Tuning a minibinder against an archaeal SCP2 domain

A methionine near the start of the target's chain offers a long, oily side chain, and several residues of the starting binder gather around it. The target is an SCP2 domain-containing protein from Candidatus Lokiarchaeota, and the binder is a helical miniprotein of 76 residues. Nothing here is measured in a lab: structures and outcomes alike are computed.

Target: MISIEPPDDMISISLYNILTYRKEEEYLNLLNNWDKTIMFEIDDFYPVNIEFSGDQITFKRTEPQKKADLKIKMSLETLLDIAYGRMNPVKAFISGKLKIKGFYKIFTLNRFMKIFLDTIKMMAEDPNDKYYKLTINQRGKDNDGN

Starting binder: SERAREAFRLFLKLHPKEIERLAPPNPTDDQVIDALVEILADEPDRSVRKLRRLFAGNPRVREMFDRVEAEAARRR

The two are predicted to dock like this:
């Protein structure tokens, strides 16, 4: 069972919704019985610790100098390029666009990438989009939808 | 641009429960925008400026960010 306190900042809320998007048993097993702290930061926002502790996941804003098992930082553009399949995560890491402190912890890194990156790709590709009309209206050729 | 549309689309997908809490069922575009203003008004100014640049290219979205900044100022 995954127990998560509702977060109140935008980054933590986004992470919560990503982590809770998938329901299949193999995915849920990746979330459980894992005792790790992953620090996640999007440029121009703030770092958030994702604490996996047994069957509980918690989110807490933190500072870049604090300890974590992995520290992951990227621009929002890099995240989007990965989510929409334009950029390979390994290439992003080698080029410095995806910054990982603790990259040598291969098992922890691969498990987190399965949890996070695979899921956000699935979300980006999902055709079910309640607010897609609003997205279409952003094309710039017609503000009233005509 | 296509990147701005993709960014905004994913942003909406990442906040479904928050929008549902703040907007009525089957909301209009304006009601979704009202909910997003509430979601963004407490975020740091630099974060909001980054999102404005990323979502740029639509006057309706630009107006939304003007409202976000005004609401953030009122909450200060």
């Amino acid at each position: 069972m995954i127990s998560i306190e509702p977060p109140d900042d935008m980054i933590s809320i986004s992470l919560y919704n990503i982590l809770t998007y998938r329901k299949e048993e193999e995915y849920l097993n990746l979330l459980n019985n894992w005792d790790k702290t992953i620090m996640f930061e999007i440029d121009d926002f703030y770092p958030v610790n994702i604490e996996f502790s047994g069957d509980q996941i918690t989110f807490k804003r933190t500072e870049p100098q604090k300890k974590a098992d992995l520290k992951i930082k990227m621009s929002l553009e890099t995240l989007l390029d990965i989510a929409y399949g334009r950029m390979n995560p390994v290439k992003a890491f080698i080029s410095g666009k995806l910054k990982i402190k603790g990259f040598y912890k291969i098992f922890t890194l691969n498990r987190f990438m399965k949890i996070f990156l695979d899921t956000i790709k699935m979300m980006a590709e999902d055709p079910n989009d309640k607010y897609y009309k609003l997205t279409i209206n952003q094309r710039g050729k017609d503000n009233d939808g005509n | 641009s296509e990147r701005a549309r993709e960014a905004f689309r994913l942003f909406l997908k990442l906040h479904p429960k928050e929008i549902e809490r703040l907007a009525p069922p089957n909301p209009t575009d304006d009601q979704v925008i009202d909910a997003l203003v509430e979601i963004l008004a407490d975020e740091p100014d630099r974060s909001v400026r980054k999102l404005r640049r990323l979502f740029a290219g639509n006057p309706r979205v630009r107006e939304m960010f003007d409202r976000v900044e005004a609401e953030a100022a009122r909450r200060r």

That methionine is the target's M10. The binder's first helix runs past it and reaches the target's L80, Y84 and M123, helix 2 lies against the target's Y131 and L134, and a loop and helix 3 cover the target's D44, F45 and Y46. In each round, a script makes replacements in the best design so far.

Round 1 is A7->R + N58->M. In helix 1, A7 rests on the target's L80, while N58, in a loop, meets its Q138. Predicted binding is far weaker than that of the starting design. R7 reaches the target's E77 as well as L80, and M58 only grazes its I136. A bulky arginine may fit poorly where alanine sat, but either replacement could be responsible.

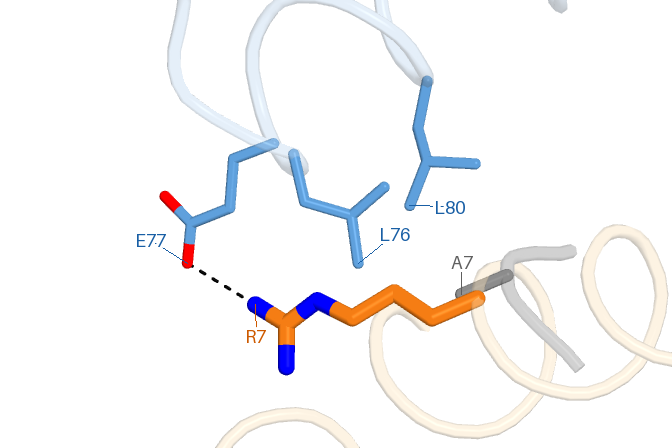
A7->R, with the old side chain gray, the new one orange and the target's L76, E77 and L80 blue. Throughout, dashed lines are the polar contacts of just the one model drawn; the text follows the consensus of the predictions, so the two can differ.

Round 2 tries F8->Y + H15->P, both in helix 1. F8 lies against the target's L134; H15 touches its M10 and I13 and hydrogen-bonds to its S14. Against the starting design, the prediction reads far worse. The binder cannot be placed with confidence. Proline lacks the backbone NH that a helix relies on, which makes it a natural suspect.

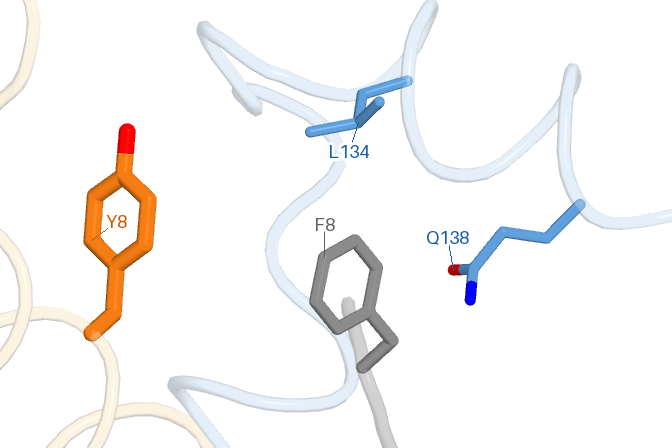
F8->Y, laid onto the earlier design's pose, near the target's L134 and Q138.

Round 3 makes K17->A + R60->L. K17 in helix 1 brushes the target's Y16 and N17, and R60 in helix 4 brushes its N137. With these changes, binding is expected to be poorer. A17 has no steady partner, and L60 only skims the target's L134 and Q138. Such faint contacts do not explain the drop.

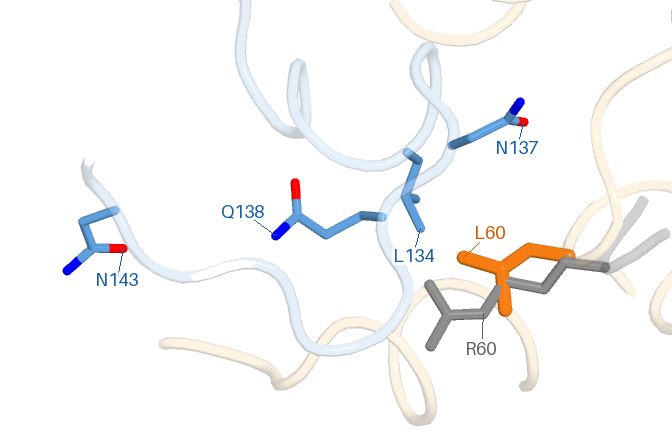
R60->L near the target's L134, N137 and Q138.

Round 4 is L40->M + L51->E. L40 in helix 2 grazes the target's M10, and L51 in helix 3 presses on its M10 and F45. The pair greatly loosens predicted binding, leaving no reliable placement. A likely cause is the cost of putting a charged glutamate against nonpolar side chains.

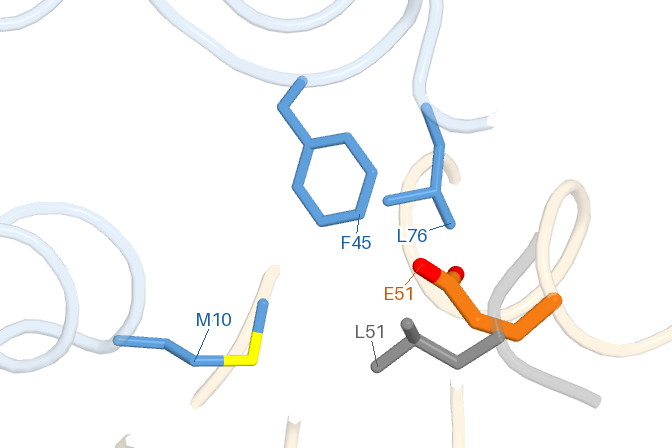
L51->E beside the target's M10, F45 and L76.

Round 5 brings K13->Y + L40->V. K13 in helix 1 hydrogen-bonds to the target's backbone at M123 and D126, and L40 is just within reach of its M10. When modelled, the complex is strongly destabilized, and the binder's position is uncertain. Tyrosine probably cannot mimic the way a lysine tip serves several backbone carbonyls, though the valine may contribute.

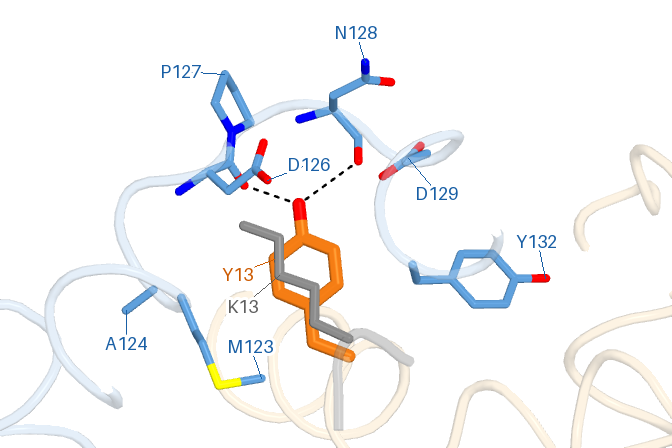
K13->Y beside the target's M123, D126, N128 and D129.

Round 6 tries L54->Y + P59->Q. L54 in helix 3 sits on the target's L76, E77 and L80, while P59 in helix 4 has no lasting contact. The binder is predicted to hold much less tightly. Y54 keeps the same neighbours and Q59 finds none, but packing on the target's A124 and Y46 is reduced elsewhere. The large ring may nudge the binder out of its seat.

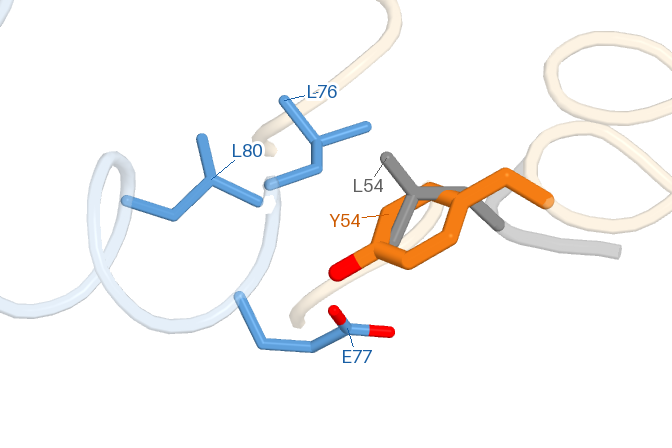
L54->Y against the target's L76, E77 and L80.

Round 7 is D42->N + L54->I. The loop residue D42 has no steady contact, and L54 again starts on the target's L76, E77 and L80. Predicted binding is stronger than that of the starting design, so both replacements are carried forward. N42 stays clear of the target. I54 keeps L76 and E77, while the binder's R3 and L10 gain packing on the target's R86 and M123, respectively. Together with round 6, this suggests that a compact aliphatic side chain suits position 54, although removing a negative charge at 42 could also help.

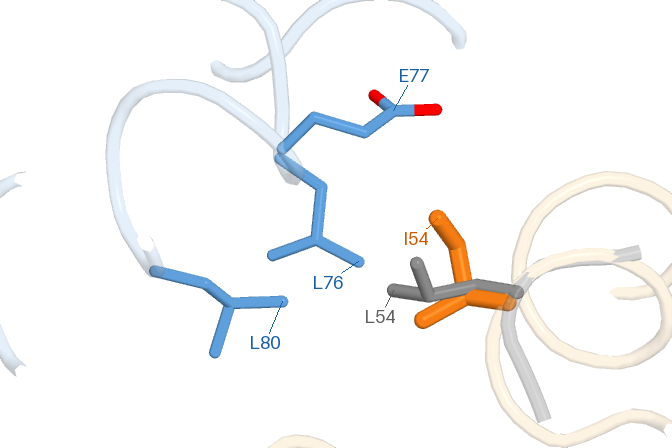
L54->I against the target's L76, E77 and L80.

Round 8 makes F8->Y + P44->K. F8 now lies on the target's L134 and T135, and the loop residue P44 on its Y46. Against the best design so far, the computed verdict is far worse. Y8 keeps only T135, and K44 loses touch with the target. The added hydroxyl may be unwelcome beside a leucine, or the loop may need proline's rigidity.

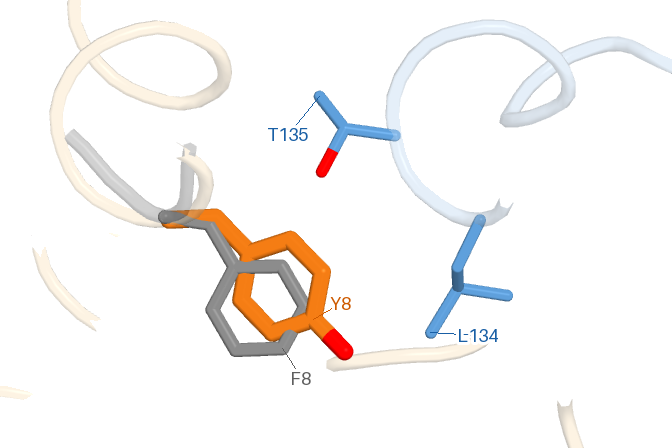
F8->Y beside the target's L134 and T135.

Round 9 brings P16->E + G57->V. P16 in helix 1 lightly touches the target's N17 and Y131, and G57, in a loop, has no steady partner. With these changes, binding is expected to be better, and this becomes the best design so far. E16 lies against the target's K130, and V57 grazes its L134 and T135. The binder's L14 now reaches the target's I120, and its H15 bonds to the backbone of the target's M10, though some other contacts go. Removing a proline may let helix 1 settle, with glutamate suiting the nearby lysine, but the valine's share is unknown.

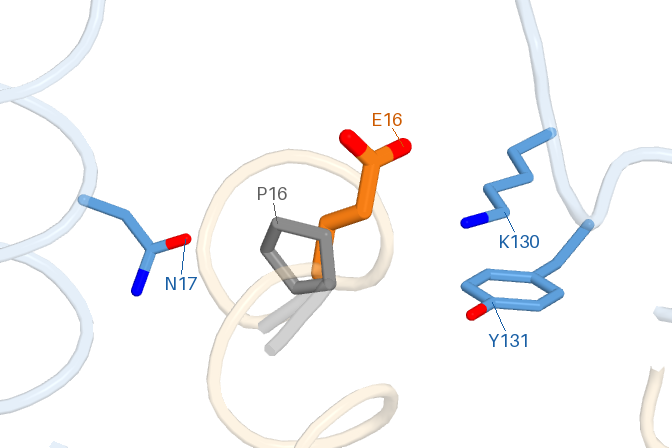
P16->E near the target's N17, K130 and Y131.

Round 10 is E20->Y + E43->Y. E20 in helix 1 forms a salt bridge with the target's K130. E43, in a loop, nestles against the target's M10 and Y46, hydrogen-bonding to the former's backbone and to the latter. The pair sharply loosens predicted binding. Y20 still bonds to K130 but offers no charge, and Y43 keeps only its packing on M10. Losing either carboxylate could account for the result.

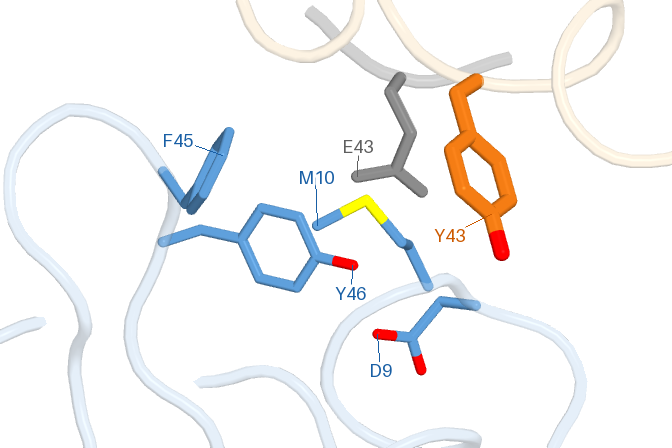
E43->Y among the target's D9, M10, F45 and Y46.

Round 11 tries E18->K + R46->Y. E18 in helix 1 touches the target's I13; R46 in helix 3 rests on its D44 and bonds to the backbone of its F45. The modelled complex is about as stable as before, and neither replacement is kept. K18 adds a salt bridge to the target's D8, while Y46 preserves the arginine's contacts and leans on F45. A positive charge seems dispensable at 46.

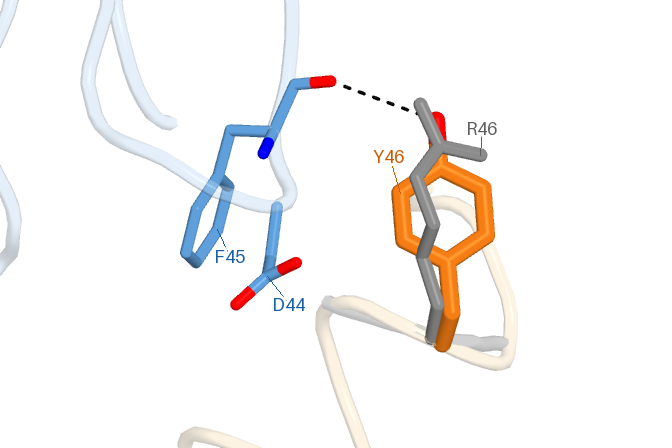
R46->Y beside the target's D44 and F45.

Round 12 makes F11->L + H15->K in helix 1. Both old residues touch the target's M10, and H15 also meets its I13 and bonds to its S14 and M10 backbone. The binder is predicted to hold far less tightly. L11 scarcely reaches M10, and K15 keeps the hydrogen bonds but loses I13. Nonpolar coverage may matter more here than those bonds do.

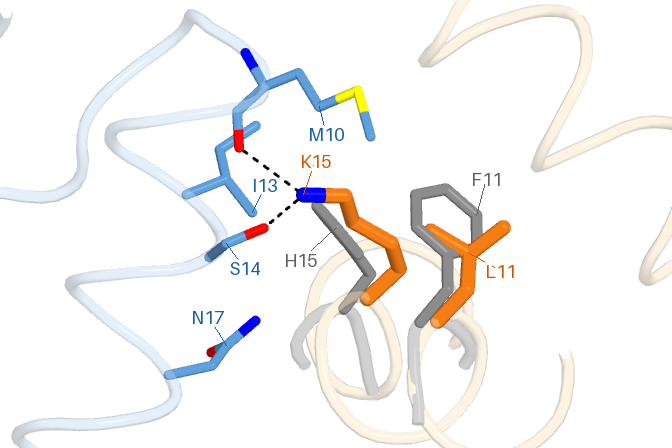
F11->L + H15->K near the target's M10, I13 and S14.

Round 13 is E6->Q + H15->L. E6 in helix 1 lies on the target's Y84 and pairs with its R86, and H15 sits at its M10, I13 and S14. Predicted binding is on par with the best design so far, which stays in place. Q6 trades the salt bridge for a hydrogen bond. L15 gives up the histidine's hydrogen bonds yet covers both M10 and I13, supporting the idea that packing is this position's main job.

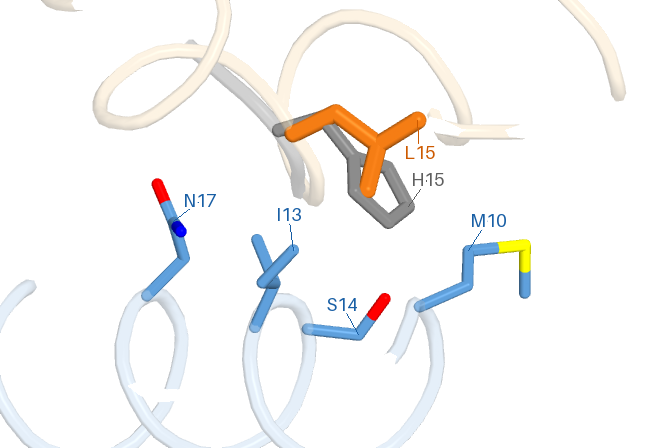
H15->L near the target's M10, I13 and S14.

Round 14 brings I19->N + E43->R. I19 in helix 1 leans on the target's Y131, and E43 links its M10 and Y46. Against the best design so far, the prediction reads far worse. N19 loses steady contact, and R43 merely brushes M10. Asparagine is probably too polar to replace isoleucine against the ring, and arginine cannot accept hydrogen bonds as glutamate does.

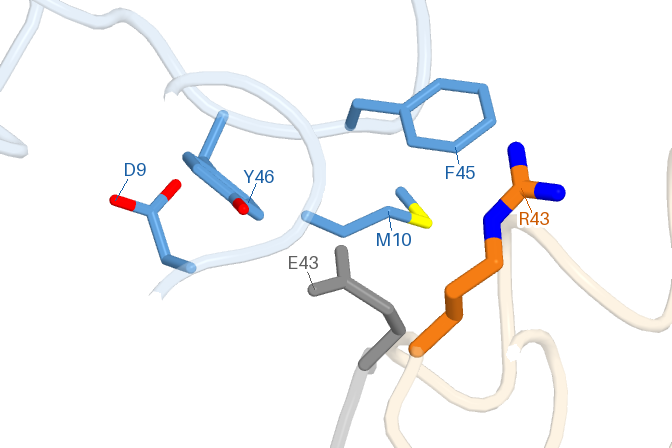
E43->R among the target's D9, M10, F45 and Y46.

Round 15 tries E18->W + D29->N. E18 touches the target's I13, and D29 in helix 2 touches its L134. With these changes, binding is expected to be comparable, and they are set aside. W18 spreads over the target's P6, P7, I13 and Y16, while N29 keeps L134. Extra contact in this area apparently buys little.

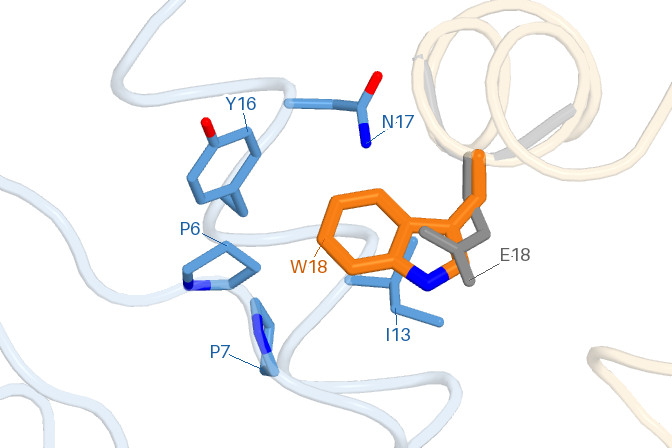
E18->W beside the target's P6, P7, I13 and Y16.

Round 16 is R3->Y + E18->Y. R3 in helix 1 forms a salt bridge with the target's D81 but also lies against its like-charged R86; E18 rests on its I13. The pair leaves predicted binding about the same and is not kept. Y3 lies on the target's L80 and R86, and Y18 covers the same patch as the tryptophan, adding a bond to the target's P7 backbone. At position 3, losing an attraction and a repulsion together may roughly cancel out.

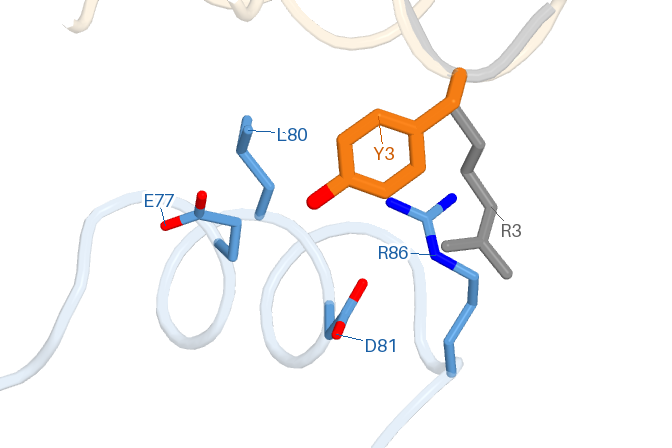
R3->Y near the target's L80, D81 and R86.

Round 17 makes L14->P + K50->L. L14 in helix 1 is tucked among the target's S14, I18, I120 and M123, while K50 in helix 3 touches its D44 and pairs with its E77. When modelled, the complex is greatly destabilized, and the binder shifts. P14 retains only the target's N17, and L50 swaps the salt bridge for packing on its F45 and L76. Proline probably both vacates a hydrophobic pocket and distorts the helix, though the lost charge may matter too.

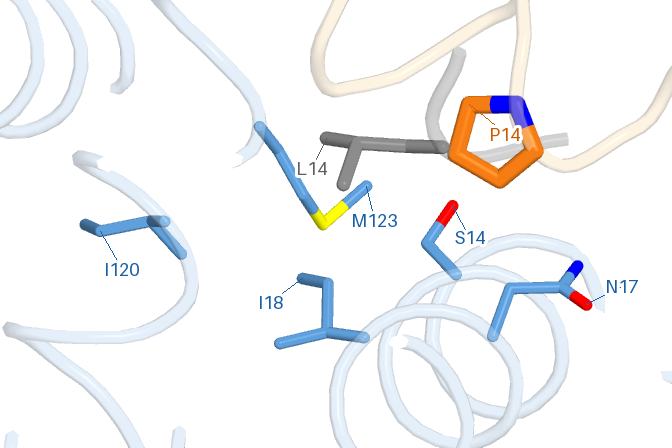
L14->P among the target's S14, N17, I18, I120 and M123.

Round 18 brings E43->D + R46->N. E43 spans the target's M10 and Y46, and R46 holds its D44 and F45. The binder is predicted to grip much less tightly. D43 still bonds to M10 but misses Y46, and N46 has no steady partner. Both side chains may simply be too short, since aspartate keeps the charge and the larger tyrosine is tolerated at 46.

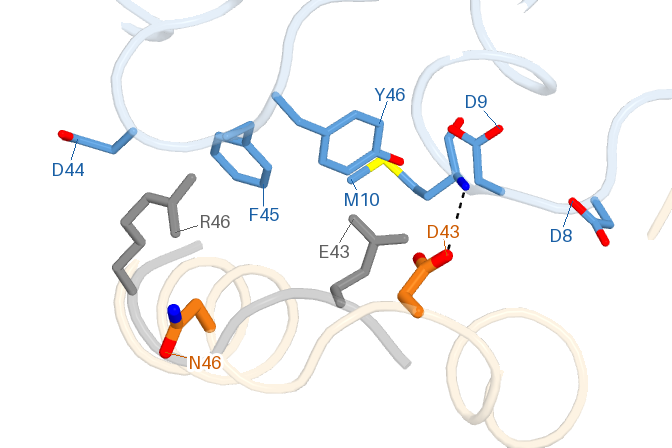
E43->D + R46->N near the target's M10, D44, F45 and Y46.

Round 19 is K17->R + L51->N. K17 now lies on the target's N17 and bonds to its N17 and T20, close to its positive K23; L51 rests on its F45. Predicted binding is weaker than that of the best design so far. R17 bonds to the same residues but loses the packing, and N51 keeps F45 while bonding to the target's D44 backbone. As in round 4, a polar residue may suit position 51 poorly, although its effect is not isolated.

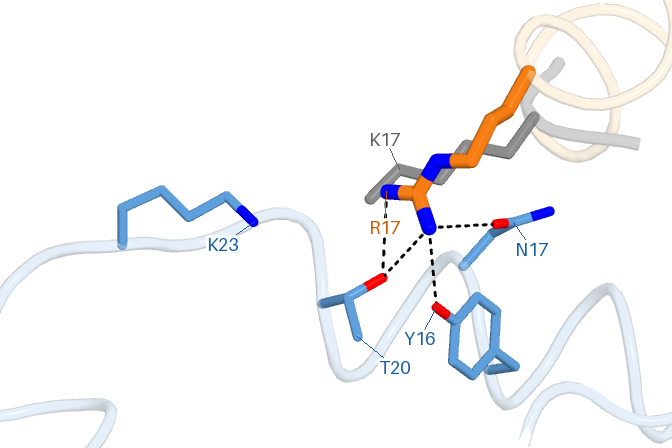
K17->R beside the target's Y16, N17, T20 and K23.

The best design overall comes from round 9 and carries P16->E + D42->N + L54->I + G57->V. It is predicted to bind far better than the start, with a confidently modelled interface.

Final binder: SERAREAFRLFLKLHEKEIERLAPPNPTDDQVIDALVEILANEPDRSVRKLRRIFAVNPRVREMFDRVEAEAARRR

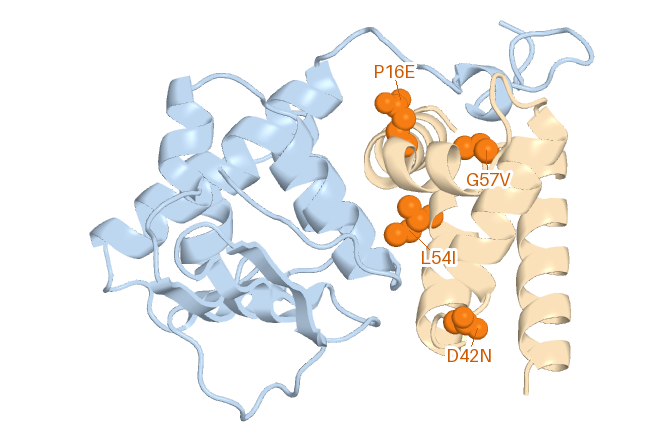
The whole final complex, with the target pale blue, the binder pale orange and the side chains that differ from the start as orange spheres.

Because the replacements come in pairs, what this target wants at any single position is an inference. The predictions favor an unbroken helix 1 with a hydrophobic face: L10 and L14 against the target's I120 and M123, F11 and a histidine or leucine at 15 over its M10, F8 on its L134, and I19 on its Y131. Alongside these, the binder's R9 and K13 bond to the target's backbone and pair with its D129.

Further along the binder, the predictions favor a glutamate at 43, long enough to link the target's M10 and Y46, with P44 beside it. They also favor a large side chain at 46, leucine at 51 on the target's F45, and a compact isoleucine at 54 on its L76. Binder positions 3, 6, 18 and 29 accept the changes tried without clear gain. The things to avoid are proline in the middle of helix 1, tyrosine at 8, 13 or 54, polar residues at 19 or 51, and a shorter, aromatic or positive side chain at 43.